A phenylalanine on one helix of nicotinate degradation protein R, from Alphaproteobacteria, sits in the middle of the site considered here. Small and hydrophobic side chains lie along the same helix, with polar and charged ones around them and in the loop that follows. The binder is a 63-residue minibinder. All structures and binding outcomes below are computational estimates, and none has been measured.

The target sequence is: MKFHVMVGHLFRRTHQIASAVFFEEMNKQGLDITPFQFAALSAIQLNPGADQASVAAWTGCDRATLGGVVDRLVEKGYITRTVSEKDRRSRALHLTESGSAVLKEAQITVERIQTTLTSTLTPDETKTLTTLLQKVLEVQPR

The starting binder sequence is: MSLKDQARAALSKVRTVDEMYDIRDELRKTPLTKAEIQEVFGEGIRLYLRKLRNGEPDDDDHV

Predicted structure:
């Protein structure tokens, strides 16, 4: 109970702060995208033509959640969804010109957020923190 | 009072960022402009961050 710095409590508090800082910085830039929308745009940039299942796996979203994310990004005009050449039942996802532009602005903003959130850490400490968090999750990077 | 004032009051009560996304979705359906929504949320999120960084009384529990 005293300075009870249980890691679960620290996760909750740091997540709250990181989420709020993300919202704040996107709002300052006039960018109306969520962390999952940012992750999906980033995954599609790296894997043009990927289907929703691949993007879900890359972003760590379940398929239902990603379906909503993709629908919103199509609605905003940031991505297109076309019939896949390999499998006509799947949809290939591509960034539009406006999607690429908004992602470029968002990436600059996210870099600033990352620097701010870890400003009290050295680069080596930040790398160690990342590694330790991955170990806690018991998840291999995809 | 004004829609902006009502939005400010709602934002002062949020406990999560998810609630802020919900409020913004509602505000997009009103006559408020994009700039007015951006202004109101800029104010609200700064107050929210101050509360998080200063902590609730529970976060300062040195008692």

The phenylalanine is target F23, and the binder surrounds it with V17, M20, Y21 and R24 from helix 2 and F41 and I45 from helix 3. To one side, binder R24 and R28 pair with target D32, and binder Q38 meets target N27. To the other, binder Y48, L49 and L52 lie along the target helix. Each design is made from the best one so far, called the reference, and compared with it. Replacements are always in the binder, and the starting sequence is the first reference.

Against the target, R24L makes for a worse predicted binder. In the reference, this helix 2 arginine rests against target F23 and forms a salt bridge with target D32. Leucine offers hydrophobic surface but no charge, so the missing salt bridge is a plausible cause. The design cannot be placed reliably on the target, which leaves its new contacts unknown.

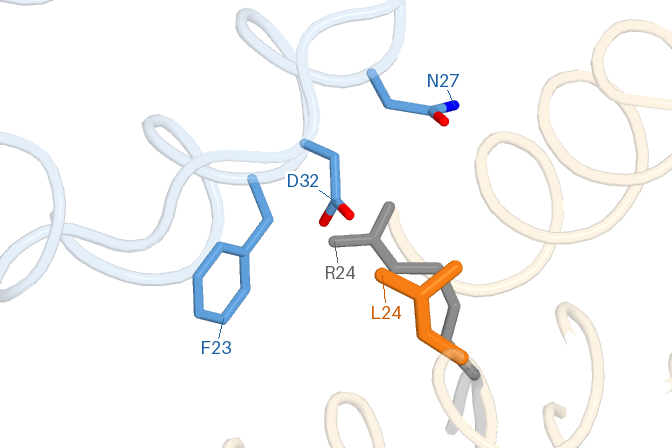
R24L beside target F23, N27 and D32, with the old side chain in gray, the new one in orange and target residues in blue. Each close-up shows one of several predicted models, with close polar atoms joined by dashes; a bond that most other predictions lack is treated as absent in the text.

After V17S and D25L, both in helix 2, the binder is expected to bind about as before. V17 lies against target S19, A20 and F23, which the smaller serine only grazes. D25 brushes target R72, while leucine there finds no lasting partner. Elsewhere, binder F41 gains contact with target N27, but binder M20 and I45 lose their packing on target F23 and A20, respectively. These shifts bring no net advantage, and the reference stays.

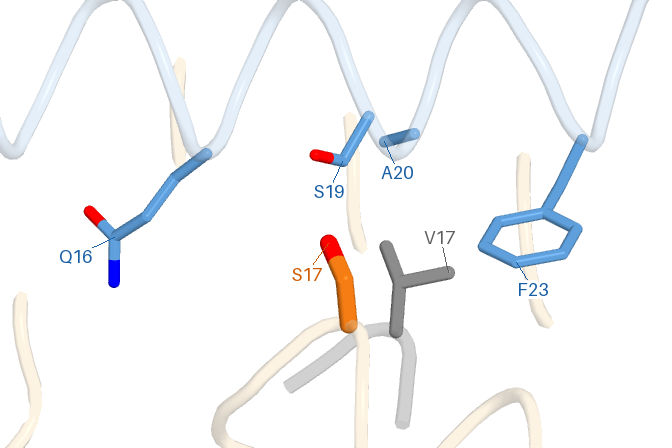
V17S with target Q16, S19, A20 and F23.

Here Y21F with R53Y lowers predicted binding. Y21, on helix 2, sits against target F23 and T34, whereas R53, on helix 3, only just reaches target R13 and V21. The design gives up a hydroxyl at one position and a positive charge at the other, and its placement becomes uncertain. Either replacement could be responsible.

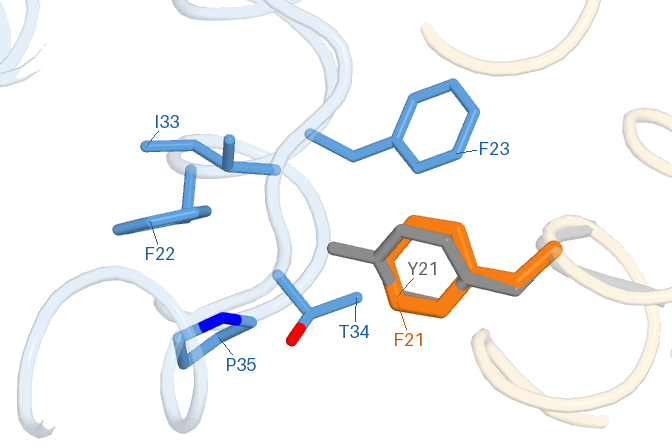
Y21F, with the variant laid onto the reference pose, near target F22, F23, I33, T34 and P35.

I45L makes for a worse binder in the predictions. I45 occupies a central spot on helix 3, against target A20, F23 and E24. Leucine has the same atoms but branches one carbon farther from the backbone. No dependable arrangement emerges for this design, but the result suggests that shape matters here as well as hydrophobicity.

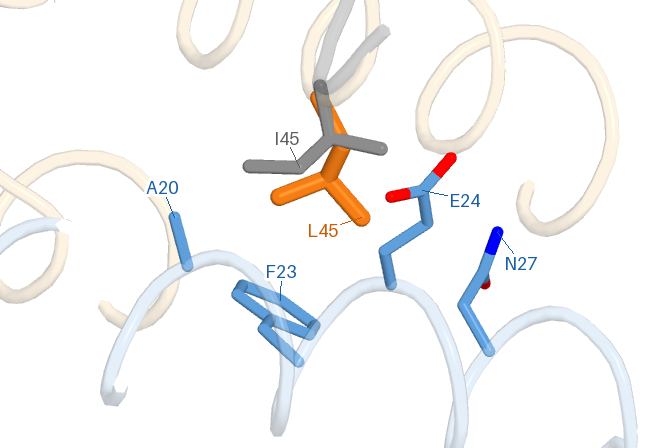
I45L among target A20, F23, E24 and N27.

After Y21N and L49W, the binder is predicted to bind more loosely. Asparagine removes the ring that meets target F23 and T34, and tryptophan puts a much larger group where L49, on helix 3, fits against target A20 and E24. Lost packing and crowding are both possible, but the modelled complex is too uncertain to separate them.

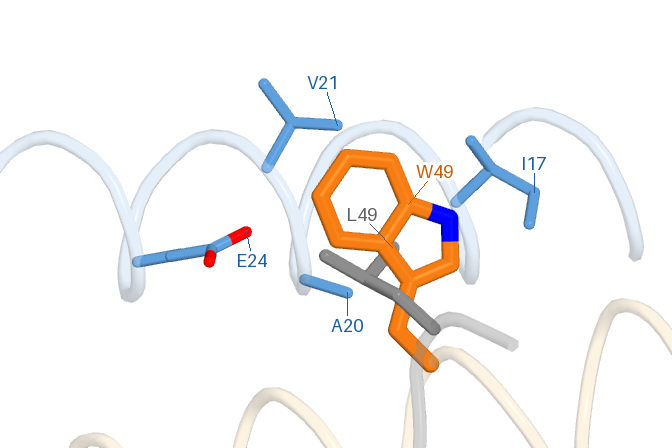
L49W with target I17, A20, V21 and E24.

Here D59A keeps predicted binding steady. Position 59 lies in the loop at the binder's C-terminal end, and neither aspartate nor alanine stays in touch with the target. Removing a charge that has no partner across the interface apparently costs little, and the replacement is not kept.

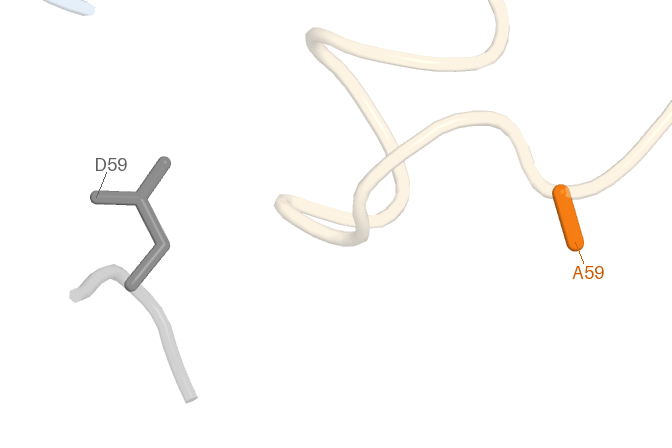
D59A, with the old binder laid onto the new pose and no target residue near enough to draw.

Against the target, I45V makes for a better predicted binder. Valine touches target A20, F23 and E24 just as isoleucine does, so the contacts alone do not explain the gain. It keeps the branch next to the backbone, which leucine lacks, while shedding one carbon. A compact, beta-branched side chain may let the helices sit together more comfortably. This design becomes the reference.

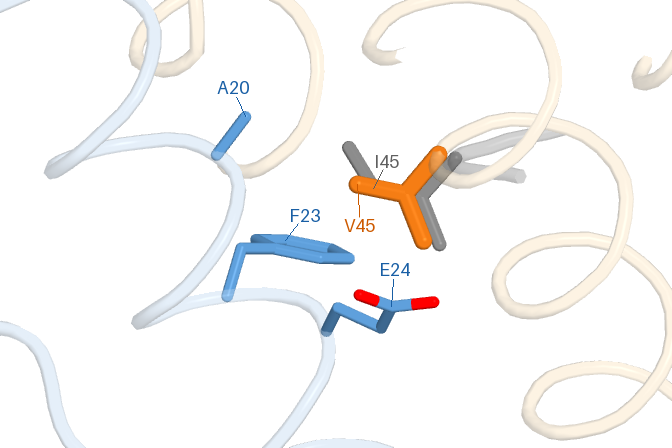
I45V facing target A20, F23 and E24.

After V63E, binding is expected to stay much the same. This is the binder's last residue, and it has no persistent contact with the target as either valine or glutamate. That probably explains why so large a chemical change matters so little. The reference keeps V63.

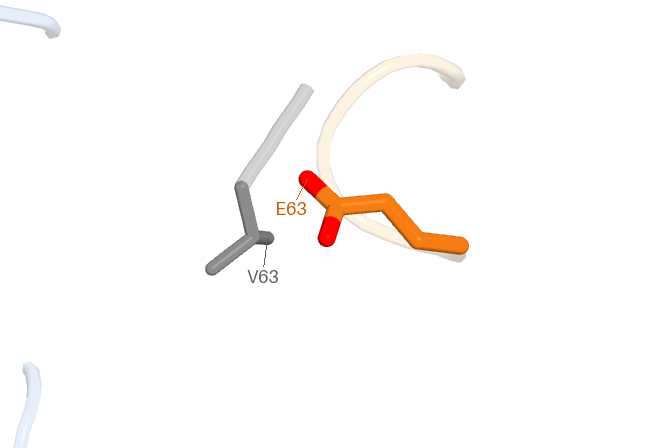
V63E, with the old binder laid onto the new pose and no target residue within drawing range.

Here Q38K sharply lowers predicted binding. Q38, on helix 3, lies against target N27 and hydrogen bonds to it through its own backbone, while its side chain bonds to the backbone of target N27 and K28. The lysine design has no trustworthy placement. One possibility is that a positive charge is unwelcome so close to target K28.

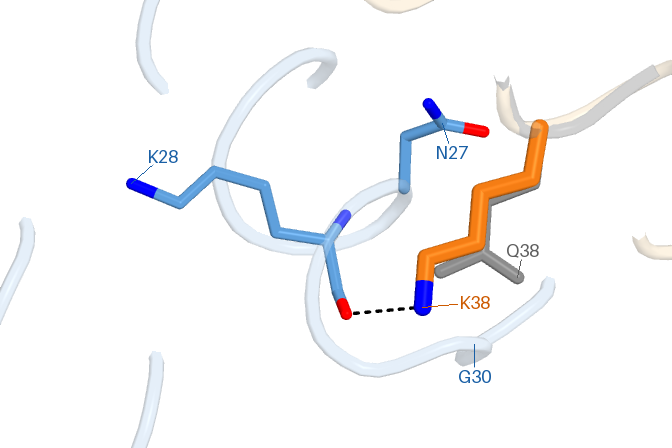
Q38K near target N27, K28 and G30.

Q38R makes for a far worse binder in the predictions. Arginine preserves the packing and the binder's backbone hydrogen bond to target N27, but loses the side-chain bonds to the target backbone. Since lysine and arginine fare alike, their shared length and positive charge are reasonable suspects.

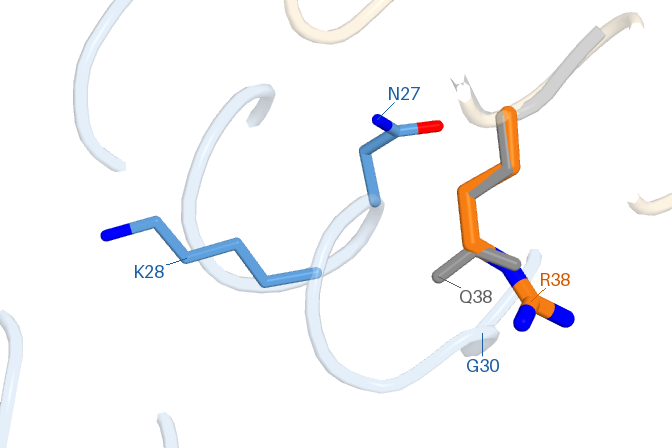
Q38R near target N27, K28 and G30.

After R46W and V63L, the binder is predicted to bind far more loosely. R46, on helix 3, only skims target E24, and V63 has no regular partner. The design has no well-defined position on the target, and such sparse starting contacts do not explain the drop. Losing a positive charge near target E24 or adding a bulky ring might matter, but neither replacement is tested alone.

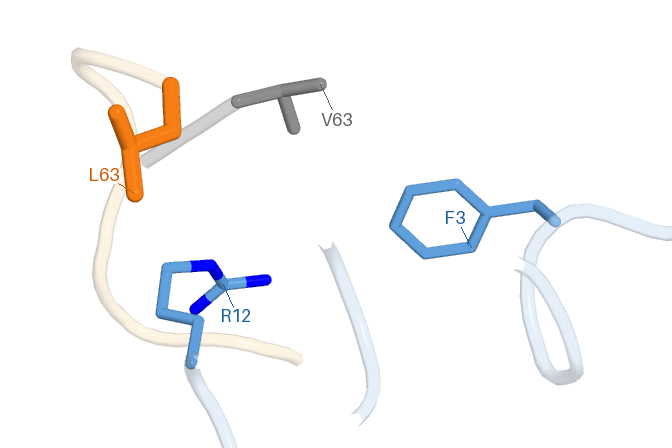
V63L with target F3 and R12.

Here Y48V greatly lowers computed binding. The tyrosine extends from helix 3 to cover target A20, which valine hardly reaches. Alanine projects very little from its helix, so the binder probably needs a large side chain to span the distance from this position.

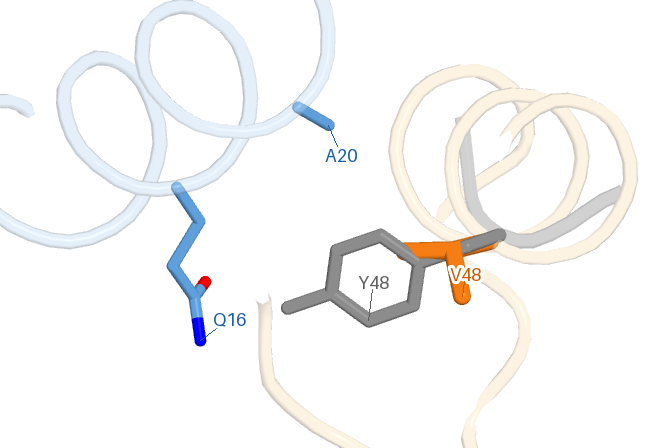
Y48V opposite target Q16 and A20.

Against the target, R15M with Y21F makes for a far worse predicted binder. R15 is a loop residue without a stable target contact, while Y21 in the current reference lies against target F23, T34 and P35. The new contacts cannot be read with confidence. Every design that replaces Y21 has fared worse, which hints that even its hydroxyl matters, although a second replacement accompanies it each time.

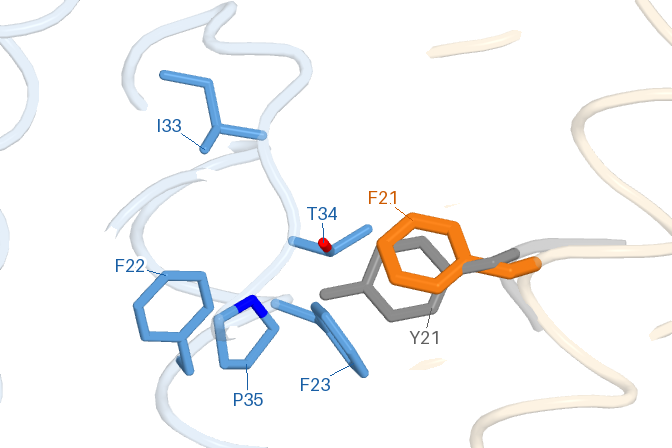
Y21F beside target F22, F23, I33, T34 and P35.

After L52F, the binder is expected to hold the target much more weakly. L52, on helix 3, nestles against target Q16 and I17, and its backbone hydrogen bonds to target R13. Phenylalanine is also hydrophobic, but its rigid ring may be too large for that space. With no reliable model of the new complex, crowding remains an inference.

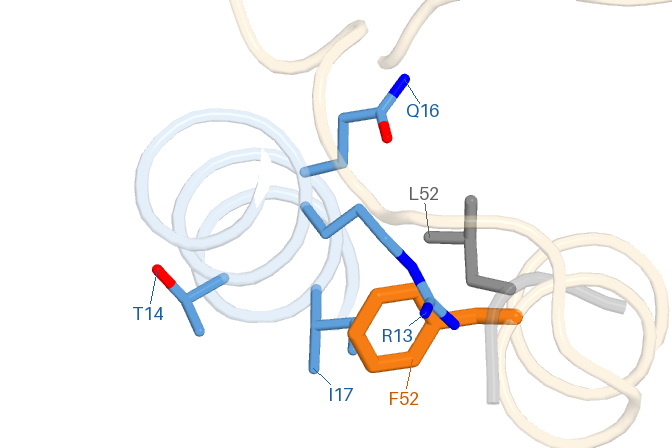
L52F, with the variant laid onto the reference pose, near target R13, T14, Q16 and I17.

Here F41Q raises predicted binding. Glutamine at this helix 3 position leans on target F23 as phenylalanine does, while binder R24 loses its own packing against that ring. These contacts give no clear reason for the gain. A slimmer, flexible side chain may fit better, with its carbons on the ring and its amide free to meet water. This design becomes the reference, carrying F41Q along with I45V.

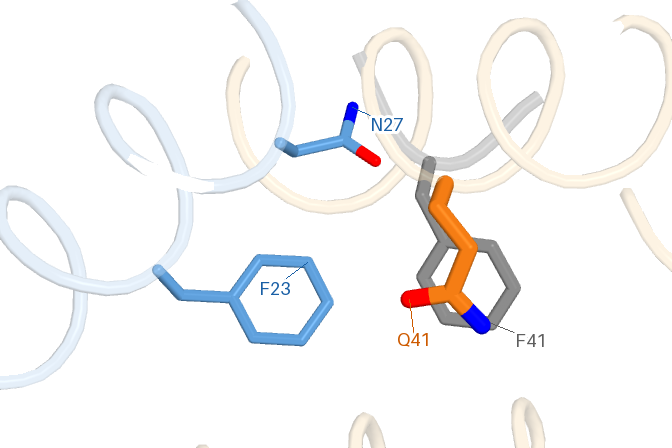
F41Q beside target F23 and N27.

Together, D25E and R28K make for a better predicted binder. Both are on helix 2, and both preserve charge. In the reference, D25 forms a salt bridge with target R72, and R28 with target D32. Binder E25 and K28 keep those pairings, although each also comes near the like-charged member of that target pair. Meanwhile, binder R24 regains its packing on target F23 and adds a hydrogen bond to target N27. The altered side-chain lengths may let this charged cluster settle better, but neither replacement can take the credit alone. Both pass into the new reference.

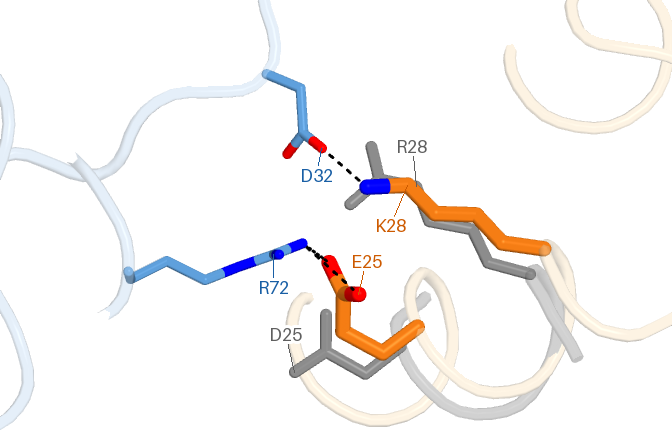
R28K and D25E with target D32 and R72.

After Q38L, the binder is predicted to bind about as before. Leucine keeps the backbone hydrogen bond and the packing with target N27, gives up the side-chain hydrogen bonds, and adds contact with target G30. The new packing may offset the loss. Those bonds therefore seem dispensable, at least in this reference, which points further toward charge or length as the trouble with lysine and arginine. The reference keeps Q38.

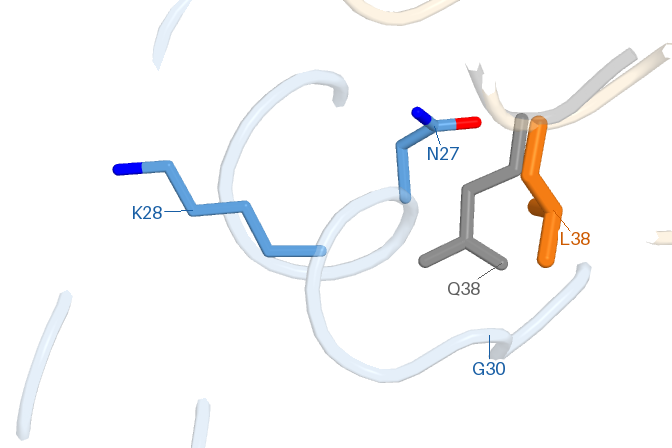
Q38L near target N27, K28 and G30.

Here R24L, now made in the current reference, steeply lowers predicted binding. Leucine still touches target F23, but loses the salt bridge and packing with target D32 and the hydrogen bond to target N27. The binder also shifts: its V17 and M20 leave target F23 and meet target Q16 and A20, respectively, V17 loses target A20, and binder R46 settles against target E24. The arginine's polar contacts appear to hold helix 2 in register.

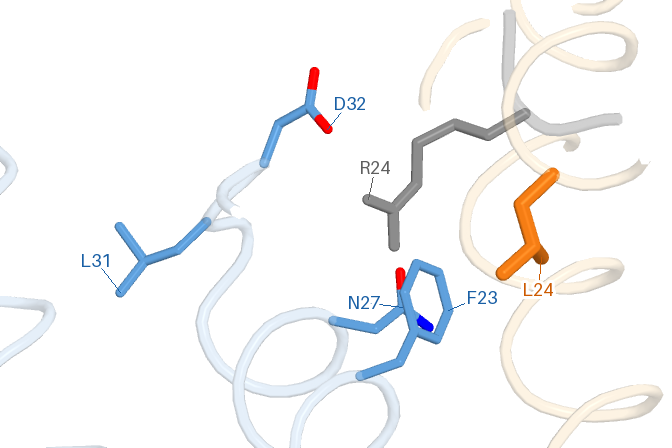
R24L with target F23, N27, L31 and D32.

Against the target, D61L makes for an essentially unchanged binder in the predictions. D61, in the terminal loop, forms a salt bridge with target R12, whereas leucine makes no lasting contact. An ion pair on a mobile tail probably contributes little, in contrast to one beside the packed center. The replacement is not kept.

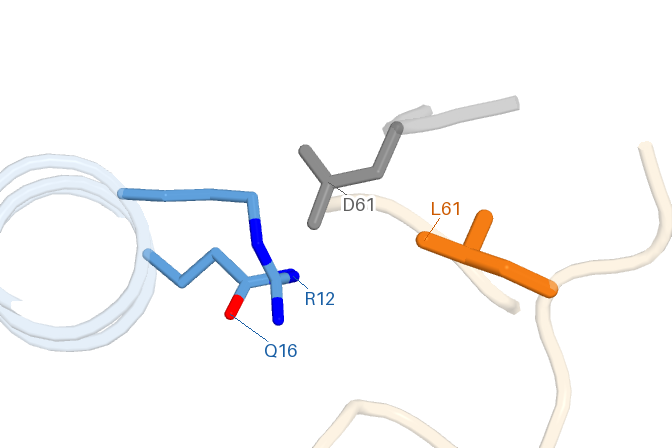
D61L, with the old binder laid onto the new pose, near target R12 and Q16.

The best design overall carries D25E, R28K, F41Q and I45V. It is predicted to bind far better than the start, and its interface is modelled with confidence.

Its sequence is: MSLKDQARAALSKVRTVDEMYDIREELKKTPLTKAEIQEVQGEGVRLYLRKLRNGEPDDDDHV

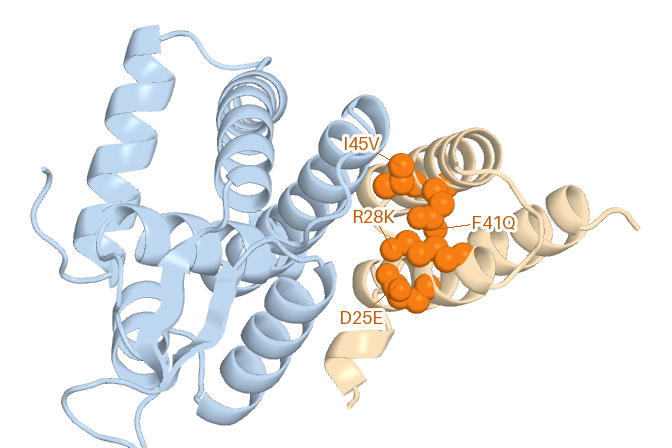
The whole final complex, with the target in pale blue, the binder in pale orange and the side chains that differ from the start as orange spheres.

For this target, the predictions favor a binder that fits closely around target F23 and A20 without excess bulk. On binder helix 3, that means valine at 45 in preference to isoleucine or leucine, glutamine over phenylalanine at 41, the reach of tyrosine at 48, and leucine over phenylalanine at 52. Binder V17, M20, Y21 and L49 complete the packing. Y21 and L49 seem worth keeping, though the evidence comes only from paired replacements.

At the polar edge, the predictions favor arginine at binder position 24, where it links target F23, N27 and D32, supported by binder E25 and K28 opposite target R72 and D32. Binder position 38 accepts neutral glutamine or leucine, and tail positions 59, 61 and 63 are indifferent to the single replacements tried. The clearest things to avoid in the binder are a positive charge at 38, loss of the charged group at 24, a short side chain at 48 and a bulky ring at 52.